# Fitting an antibody to a GIY-YIG domain protein

A lysine projects from a strand of the target, a GIY-YIG domain-containing protein from unclassified Bacteroidota, into a cluster of aspartates on the starting antibody Fv. Every structure and outcome here is a computed prediction, untested by experiment.

Target: MKNKKKNPKTFEWWYVYRGTNNTKKEIYHGVSKDVEARKDGKHCKSNTKIITHWDCEIDKISWGKLSKHKSQKKASEISHHFEHTFSKEGYTIYITSGI

Starting antibody: VH: EVQLQQSGPELVKPGASVKISCKTSGYDYTDNDSYWVKQSLGKSLEWIGGNFPDFNDITYKQFFKGKATLTVDKSSSTAYMELRSLTSEDSAVYYCARDSYDEDDGMAFWGQGTSVTVSS VL: DIVMTQSQKFMSTSVGDRVSVTCKSSQNFLYLLAWYQQKPGQSPKALIYSASTRASGVPDHFTGSGSGTDFTLTISNVQSADLAEYFCQQDYDGKATFGGGTKLEIK

Predicted structure:
């Protein structure tokens, strides 16, 4: 008897992710549908990097998923929460908004 | 119904390696998140690492880097964890777990556990 | 690092009672918290995710509540089958962190 297959996905995930720069002791929270493309386009290989002093070739940066949501709005709310409430001793949390 | 079947108990000597399998039945899980958890006797649950296909990544808790290696055989819907250089501190029950894929529900499904005993 | 604290290691109750298992997080993660049940000799089973959403097939006498740092699993009308250890869990830096567990014993 054949195993049942999953139904095709009818939505896209929005990921809340964290970048931890262990060289510069800085932490960034972001939202993306494609975290690998986001890392290249906004953090590592772009002349329009969000954090211009991060250098992915020199710095020790780790990346991880925190949560995933079907709504960009909800993912953004969660990312904003972490940006303002998360703390780690010896690290600065990068703030992308004035609130 | 989704079921995760793990390989049987292992009794091994210090310095050896073991490879634990976790086969999923009921659905094709090739795109699901998978997790491995350690539970020493009388202790809490300890996350080892996970395979996150949507991130194209395998992530380990720092303590388990170099100790554990996670792989997946998509054609058989089987995840593997290899533990190397075993000591008595590695004696525990090891669980695999998976999400449902359709929700951010983390460890929604669990295997039955695999006991590993390291003794001289 | 995040610390998940379950202050009651053991709780004793009777069938039909209402009990509350508490979990405190060292950081505010909103509602991003899960509860697991482990019966003697069994693997863990998911009960609650996102603080209050019951996992599939979980009876409605299990209720999750709380947000921020203080979370509660309430078991109403306790059954003998509810004899288990209960664990809370949150993610920290993308990695799971579990509480120490609460063993529920039934008289």
């Amino acid at each position: 008897m054949k195993n049942k297959k999953k139904n095709p996905k009818t939505f896209e995930w929005w990921y809340v992710y964290r970048g931890t720069n262990n060289t510069k002791k800085e932490i960034y929270h972001g939202v993306s549908k494609d975290v690998e493309a986001r890392k290249d386009g906004k953090h590592c290989k772009s002349n329009t990097k969000i954090i211009t002093h991060w250098d992915c070739e020199i710095d020790k940066i780790s990346w991880g998923k925190l949560s995933k949501h079907k709504s960009q709005k909800k993912a953004s709310e969660i990312s904003h929460h972490f940006e303002h409430t998360f703390s780690k001793e010896g690290y600065t949390i990068y703030i992308t908004s004035g609130i | 119904e989704v079921q995760l079947q793990q390989s049987g108990p292992e009794l091994v000597k210090p310095g050896a390696s073991v490879k634990i399998s976790c086969k999923t039945s009921g659905y094709d899980y090739t795109d699901n998140d998978s997790y491995w958890v350690k539970q020493s006797l009388g202790k809490s649950l300890e996350w080892i690492g996970g395979n996150f296909p949507d991130f194209n990544d395998i992530t380990y808790k720092q303590f388990f880097k170099g100790k554990a290696t996670l792989t997946v055989d998509k054609s058989s819907s089987t995840a593997y964890m290899e533990l190397r250089s075993l000591t008595s501190e590695d004696s525990a029950v090891y669980y695999c777990a998976r999400d449902s894929y359709d929700e951010d529900d983390g460890m929604a499904f669990w295997g039955q556990g695999t006991s590993v005993t390291v003794s001289s | 690092d995040i610390v998940m604290t379950q202050s009651q290691k053991f709780m004793s109750t009777s069938v039909g009672d209402r009990v509350s298992v508490t979990c405190k997080s060292s950081q505010n993660f909103l509602y991003l918290l899960a509860w697991y049940q482990q019966k003697p000799g069994q693997s863990p089973k998911a009960l609650i995710y996102s603080a209050s959403t019951r996992a599939s097939g979980v009876p409605d006498h299990f209720t999750g509540s709380g947000s921020g740092t203080d979370f509660t699993l309430t078991i109403s009308n306790v059954q003998s089958a509810d004899l288990a250890e209960y664990f809370c869990q949150q993610d920290y830096d993308g990695k799971a962190t579990f509480g120490g567990g609460t063993k529920l014993e039934i008289k």

Antibody residues are marked VH or VL and numbered sequentially along each chain; unmarked residues are the target's. That lysine is Lys68. Its strand also carries Lys65, and a nearby helix presents Lys74, Ile78, His81 and Phe82. Each variant is compared with the reference, the best design so far.

## 1. VH Y101F/VL G94S

VH Tyr101 in CDR-H3 hydrogen-bonds to Lys9, while VL Gly94 in CDR-L3 grazes Lys65 and Leu66. What follows from removing one hydroxyl and adding another?

The modelled interface deteriorates, and the starting design stays the reference. No reliable pose emerges. Serine may fit poorly where glycine approaches the strand, but neither swap is tested alone.

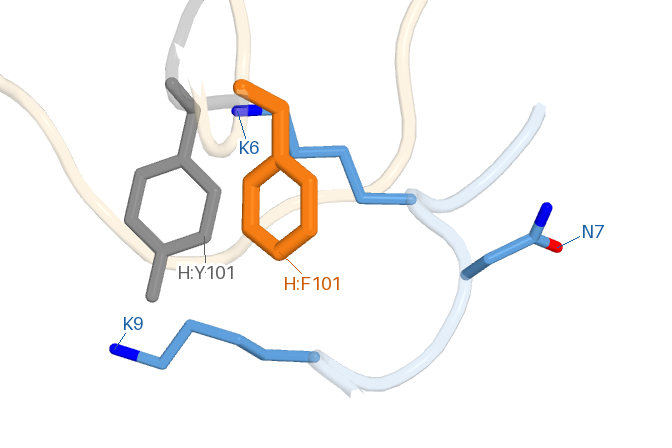
VH Y101F, laid onto the earlier pose near Lys9, with the old side chain gray, the new one orange and target residues blue. Dashes in these pictures mark polar contacts in a single prediction; the description keeps to bonds found in a majority of the models.

## 2. VL Y31D/Y92M

VL Tyr31 in CDR-L1 hydrogen-bonds to Lys74 and rests on Ile78; VL Tyr92 lies against Phe86. How does the design fare without these rings?

The modelled interface holds level, so the reference stands. The aspartate forms a salt bridge with Lys74, the methionine finds no lasting partner, and the pose shifts. New charge pairing may offset lost packing.

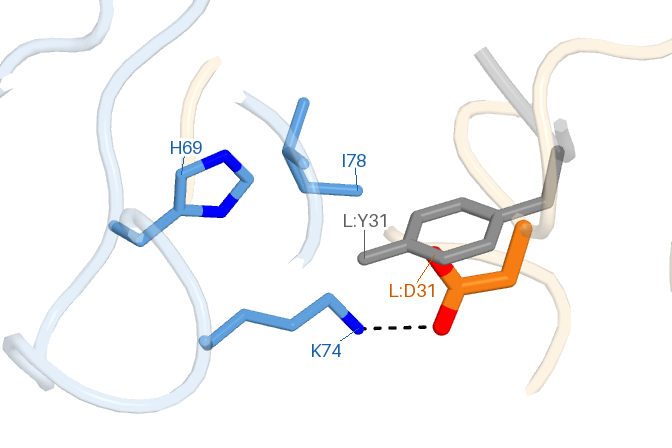
VL Y31D with His69, Lys74 and Ile78.

## 3. VH D104E/VL D91Y

VH Asp104 packs against Lys68 and hydrogen-bonds to its backbone; VL Asp91 only brushes Leu66. What do two larger side chains do?

The modelled interface improves, making this the reference. In a shifted pose, the glutamate packs against Trp13, His69 and Lys70, bonds to the Lys70 backbone and pairs with Lys74. Its extra methylene plausibly supplies the reach, though the barely engaged tyrosine may contribute.

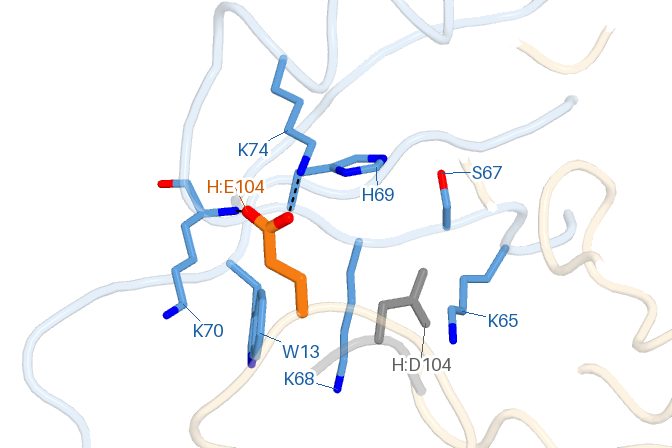
VH D104E among Trp13, Lys68, His69, Lys70 and Lys74.

## 4. VH P53T/D54N

In CDR-H2, VH Pro53 has no steady partner, and VH Asp54 now only skims Tyr15, Val35 and Lys39. Do neutral polar residues make a difference?

Little changes in the modelled interface, and both swaps are dropped. Each new residue merely grazes the target, which probably explains the tie.

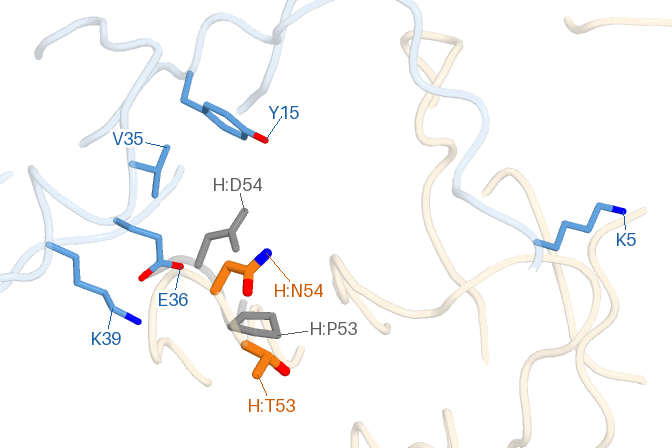
VH P53T/D54N near Tyr15, Val35, Glu36 and Lys39.

## 5. VH F52Y/D54R

VH Phe52 lightly touches Lys65, and VH Asp54 sits loosely by Tyr15 and Val35. What comes of an added hydroxyl and a reversed charge?

Together they improve the modelled interface and enter the reference. The tyrosine packs on Lys65, the arginine lies against Tyr15 and Val35, and VH Asp57 gains a hydrogen bond to the Lys65 backbone. Closer packing seems the likely benefit, with the credit undivided.

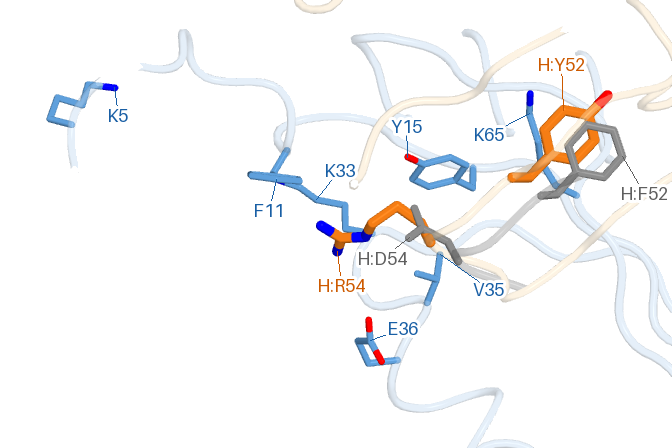
VH F52Y/D54R with Tyr15, Val35 and Lys65.

## 6. VH G106A/VL Y31F

VH Gly106 makes no steady contact, while VL Tyr31 now packs on Lys74 and hydrogen-bonds to Glu77. How does a more hydrophobic pair compare?

The modelled interface improves, and both swaps are kept. The phenylalanine spreads over Lys74, Glu77 and Ile78, and VH Asp33 and VH Asp105 gain salt bridges to Lys68 and Lys65, respectively. The ring may suit the helix's nonpolar surface, or the alanine, still out of contact, may steady CDR-H3.

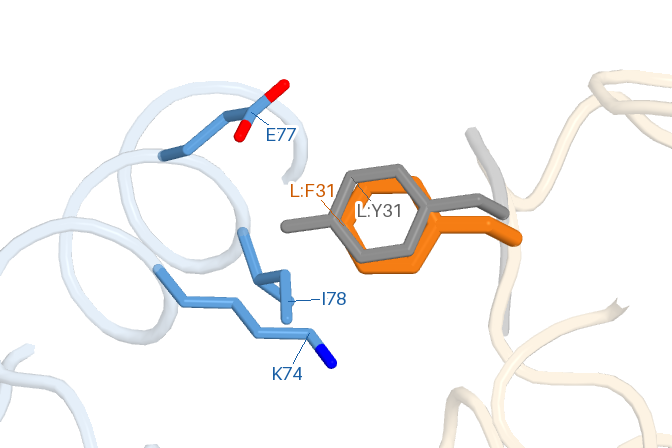
VL Y31F beside Lys74, Glu77 and Ile78.

## 7. VH D57L/VL Y91F

VH Asp57 hydrogen-bonds to the Lys65 backbone; VL Tyr91 brushes Leu66 and Ser67. What happens when both lose their polar groups?

The modelled interface deteriorates, so neither swap survives. Leucine packs on Gly64 but cannot replace the hydrogen bond. The pose shifts, and VH Asp33 and VH Asp105 lose salt bridges to Lys68. These polar losses probably outweigh the new contacts.

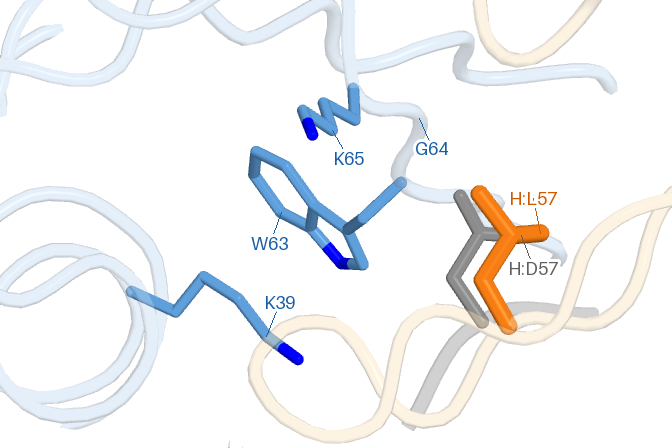
VH D57L near Gly64 and Lys65.

## 8. VH F55L/VL G94W

VH Phe55 nestles among Tyr15, Tyr17, Val35, Gly64 and Lys65. VL Gly94 shares a backbone-to-backbone hydrogen bond with Leu66. What if the first shrinks and the second grows?

The reference stays, because the modelled interface deteriorates. Leucine keeps only Val35 and Lys65, while tryptophan barely reaches the strand and the Leu66 bond is gone. Either lost aromatic packing or a displaced backbone could be responsible.

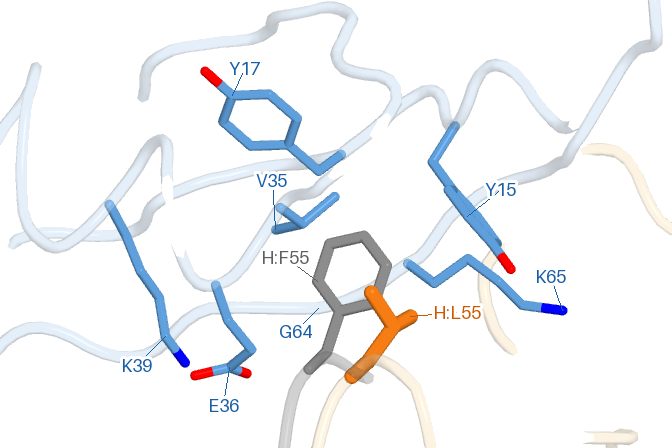
VH F55L among Tyr15, Tyr17, Val35, Gly64 and Lys65.

## 9. VH S100H/Y101M

VH Ser100 grazes Trp13, and VH Tyr101 now rests on Pro8. How does CDR-H3 respond to histidine and methionine?

The modelled interface is essentially unchanged, as is the reference. Histidine still only grazes Trp13, and methionine packs on Lys9, apparently trading one peripheral contact for another.

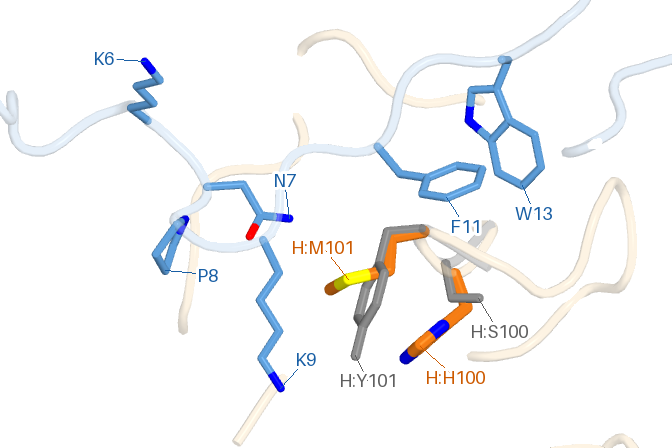
VH S100H/Y101M near Pro8, Lys9 and Trp13.

## 10. VH Y27F/Y101F

VH Tyr27 in CDR-H1 packs on Asn7 and Pro8, and VH Tyr101 on Pro8. Do their hydroxyls matter?

The modelled interface stays level, and the swaps are set aside. VH Phe27 barely meets Asn7, while VH Phe101 packs on Pro8, Lys9 and Phe11 and makes a backbone hydrogen bond to Lys70. Tolerance of Y101F here casts suspicion on VL G94S in variant 1, although the background differs.

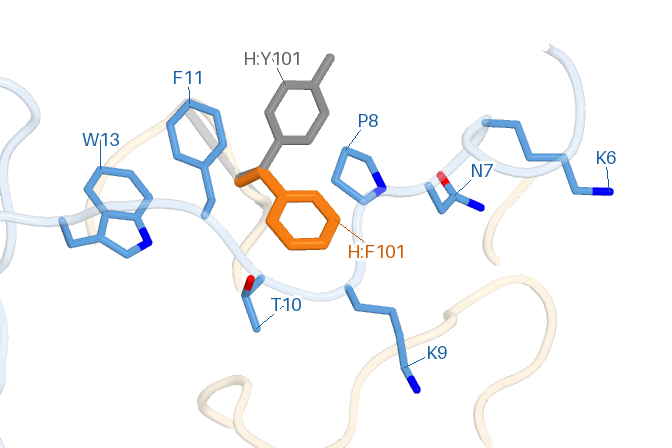
VH Y101F with Pro8, Lys9 and Phe11.

## 11. VH D31R/VL F29I

Neither VH Asp31 nor VL Phe29 steadily touches the target in the reference. Does changing them register?

The modelled interface improves, giving a new reference. Arginine only skims Thr10, and isoleucine stays out of contact. Elsewhere, VH Tyr101 gains a backbone hydrogen bond to Lys70, VH Asp105 packs on Lys68 and VL Tyr92 on His81. The swapped residues' own contacts do not explain the gain.

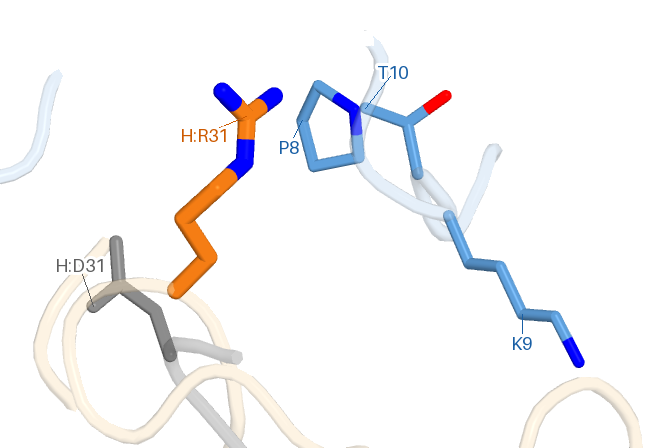
VH D31R near Pro8, Lys9 and Thr10.

## 12. VH P53K/E104D

VH Pro53 remains out of contact, whereas VH Glu104 hydrogen-bonds to His69 and pairs with Lys74. What is the effect of a lysine and a shorter acid?

The modelled interface deteriorates, and the pair is discarded. The lysine finds no partner, and aspartate only brushes the glutamate's surroundings. With variant 3, this suggests that the acid's length matters, though losing proline may also cost something.

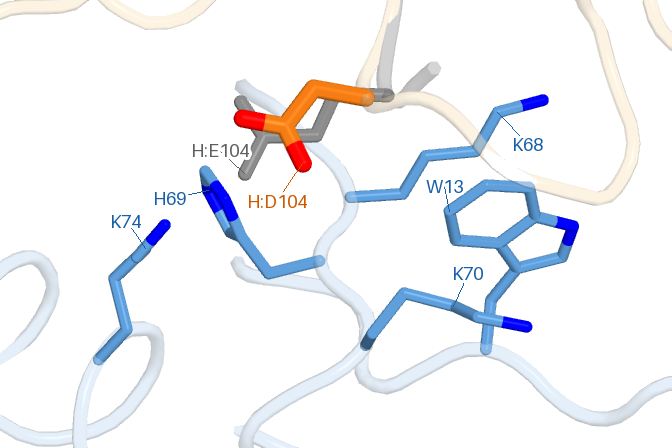
VH E104D with His69, Lys70 and Lys74.

## 13. VH D102M/VL L30S

VH Asp102 lightly touches Trp13 and Lys70; VL Leu30 packs on Ile78 and His81. What if the polar site turns nonpolar, and vice versa?

The modelled interface deteriorates sharply, leaving the reference in place. No dependable pose is found. Losing leucine's hydrophobic contact with the helix is a plausible cause, but so is removing an acid near Lys70.

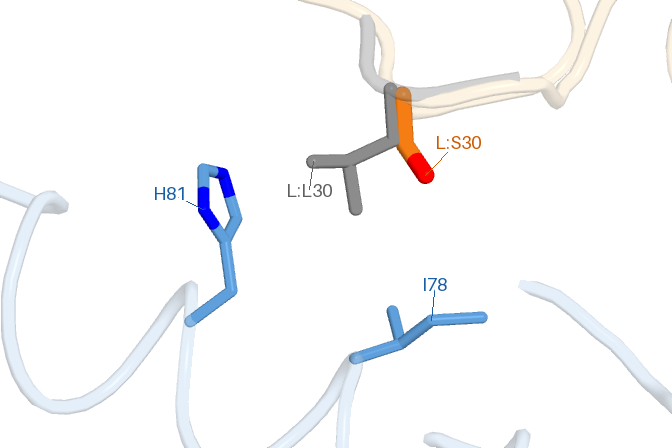
VL L30S, laid onto the earlier pose beside Ile78 and His81.

## 14. VH N56S/Y101S

VH Asn56 has no steady partner. VH Tyr101 packs on Phe11 and bonds to Lys70 through its backbone. How do serines compare?

They leave the modelled interface much as it was and are not kept. VH Ser56 grazes Glu36, and VH Ser101 preserves both the packing and the bond, suggesting that the ring is dispensable.

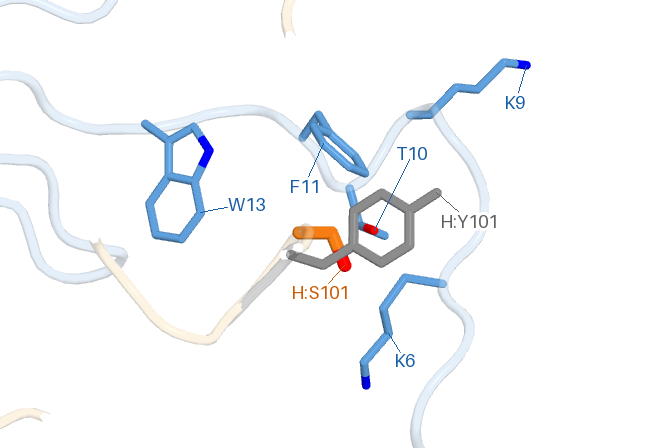
VH Y101S near Lys9, Phe11 and Trp13.

## 15. VH Y52E/E103M

VH Tyr52 packs on Lys65, and VH Glu103 barely reaches Trp13. What does relocating a negative charge do?

The modelled interface neither improves nor deteriorates, so the reference holds. The new glutamate keeps the packing and adds a salt bridge to Lys65, while methionine stays marginal. VH Tyr101 loses its bond to Lys70, perhaps cancelling any gain.

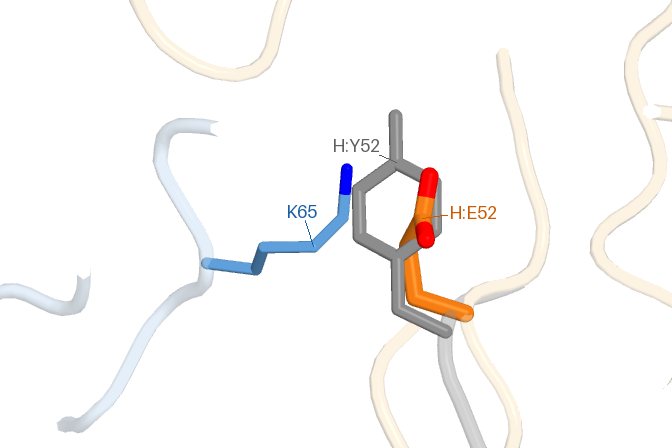
VH Y52E beside Lys65.

## 16. VH Y27I/R31N

VH Tyr27 now packs on Phe11, and VH Arg31 skims Thr10. What do smaller side chains bring to CDR-H1?

The modelled interface is about the same, and the reference is retained. Isoleucine packs on Asn7 and Phe11, and asparagine hydrogen-bonds to Thr10. Extra contacts with this probably flexible end of the target seem to add little.

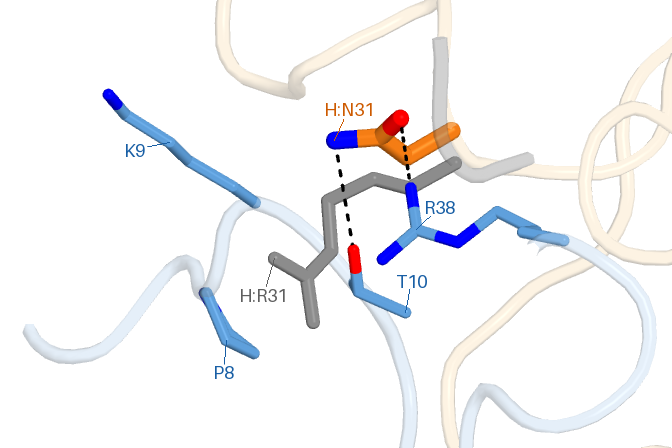
VH R31N near Pro8, Lys9 and Thr10.

## What the predictions favor

Variant 11 is the best design, with a confidently modelled interface far better than the starting one. It carries VH D31R/F52Y/D54R/D104E/G106A and VL F29I/Y31F/D91Y.

Final antibody: VH: EVQLQQSGPELVKPGASVKISCKTSGYDYTRNDSYWVKQSLGKSLEWIGGNYPRFNDITYKQFFKGKATLTVDKSSSTAYMELRSLTSEDSAVYYCARDSYDEEDAMAFWGQGTSVTVSS VL: DIVMTQSQKFMSTSVGDRVSVTCKSSQNILFLLAWYQQKPGQSPKALIYSASTRASGVPDHFTGSGSGTDFTLTISNVQSADLAEYFCQQYYDGKATFGGGTKLEIK

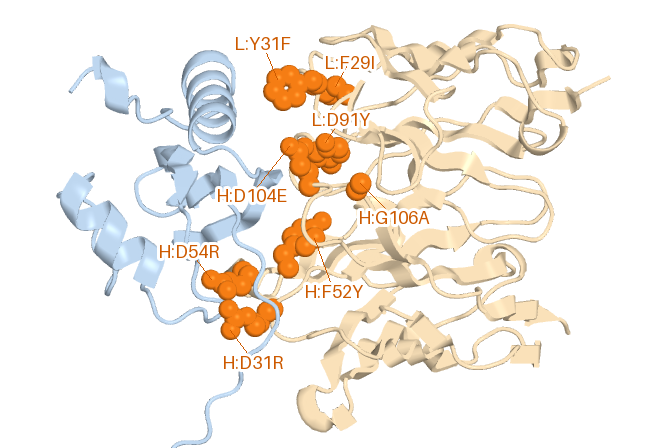
The final complex, with the target pale blue, the antibody pale orange and side chains that differ from the start as orange spheres.

Since every swap had a companion, single-position preferences are inferences. The predictions favor acids at VH 33, 99 and 105 around Lys65 and Lys68, and at VH 104 a glutamate long enough to engage His69 and Lys74. Along the strand, they favor aspartate at VH 57 and glycine at VL 94, which bond to the backbones of Lys65 and Leu66.

On either side, they favor packing: an aromatic ring at VH 55 against Tyr15, Tyr17 and Val35, and VL Leu30, VL Phe31, VL Leu32 and VL Tyr92 along the helix bearing Ile78, His81 and Phe82. VH 27, 31 and 101, facing the target's N-terminal stretch, appear tolerant.

The swaps to avoid, on these predictions, are those that shorten VH Glu104, make VH Asp57 nonpolar, shrink VH Phe55, add a side chain to VL Gly94, or strip VL Leu30 and VH Asp102 together.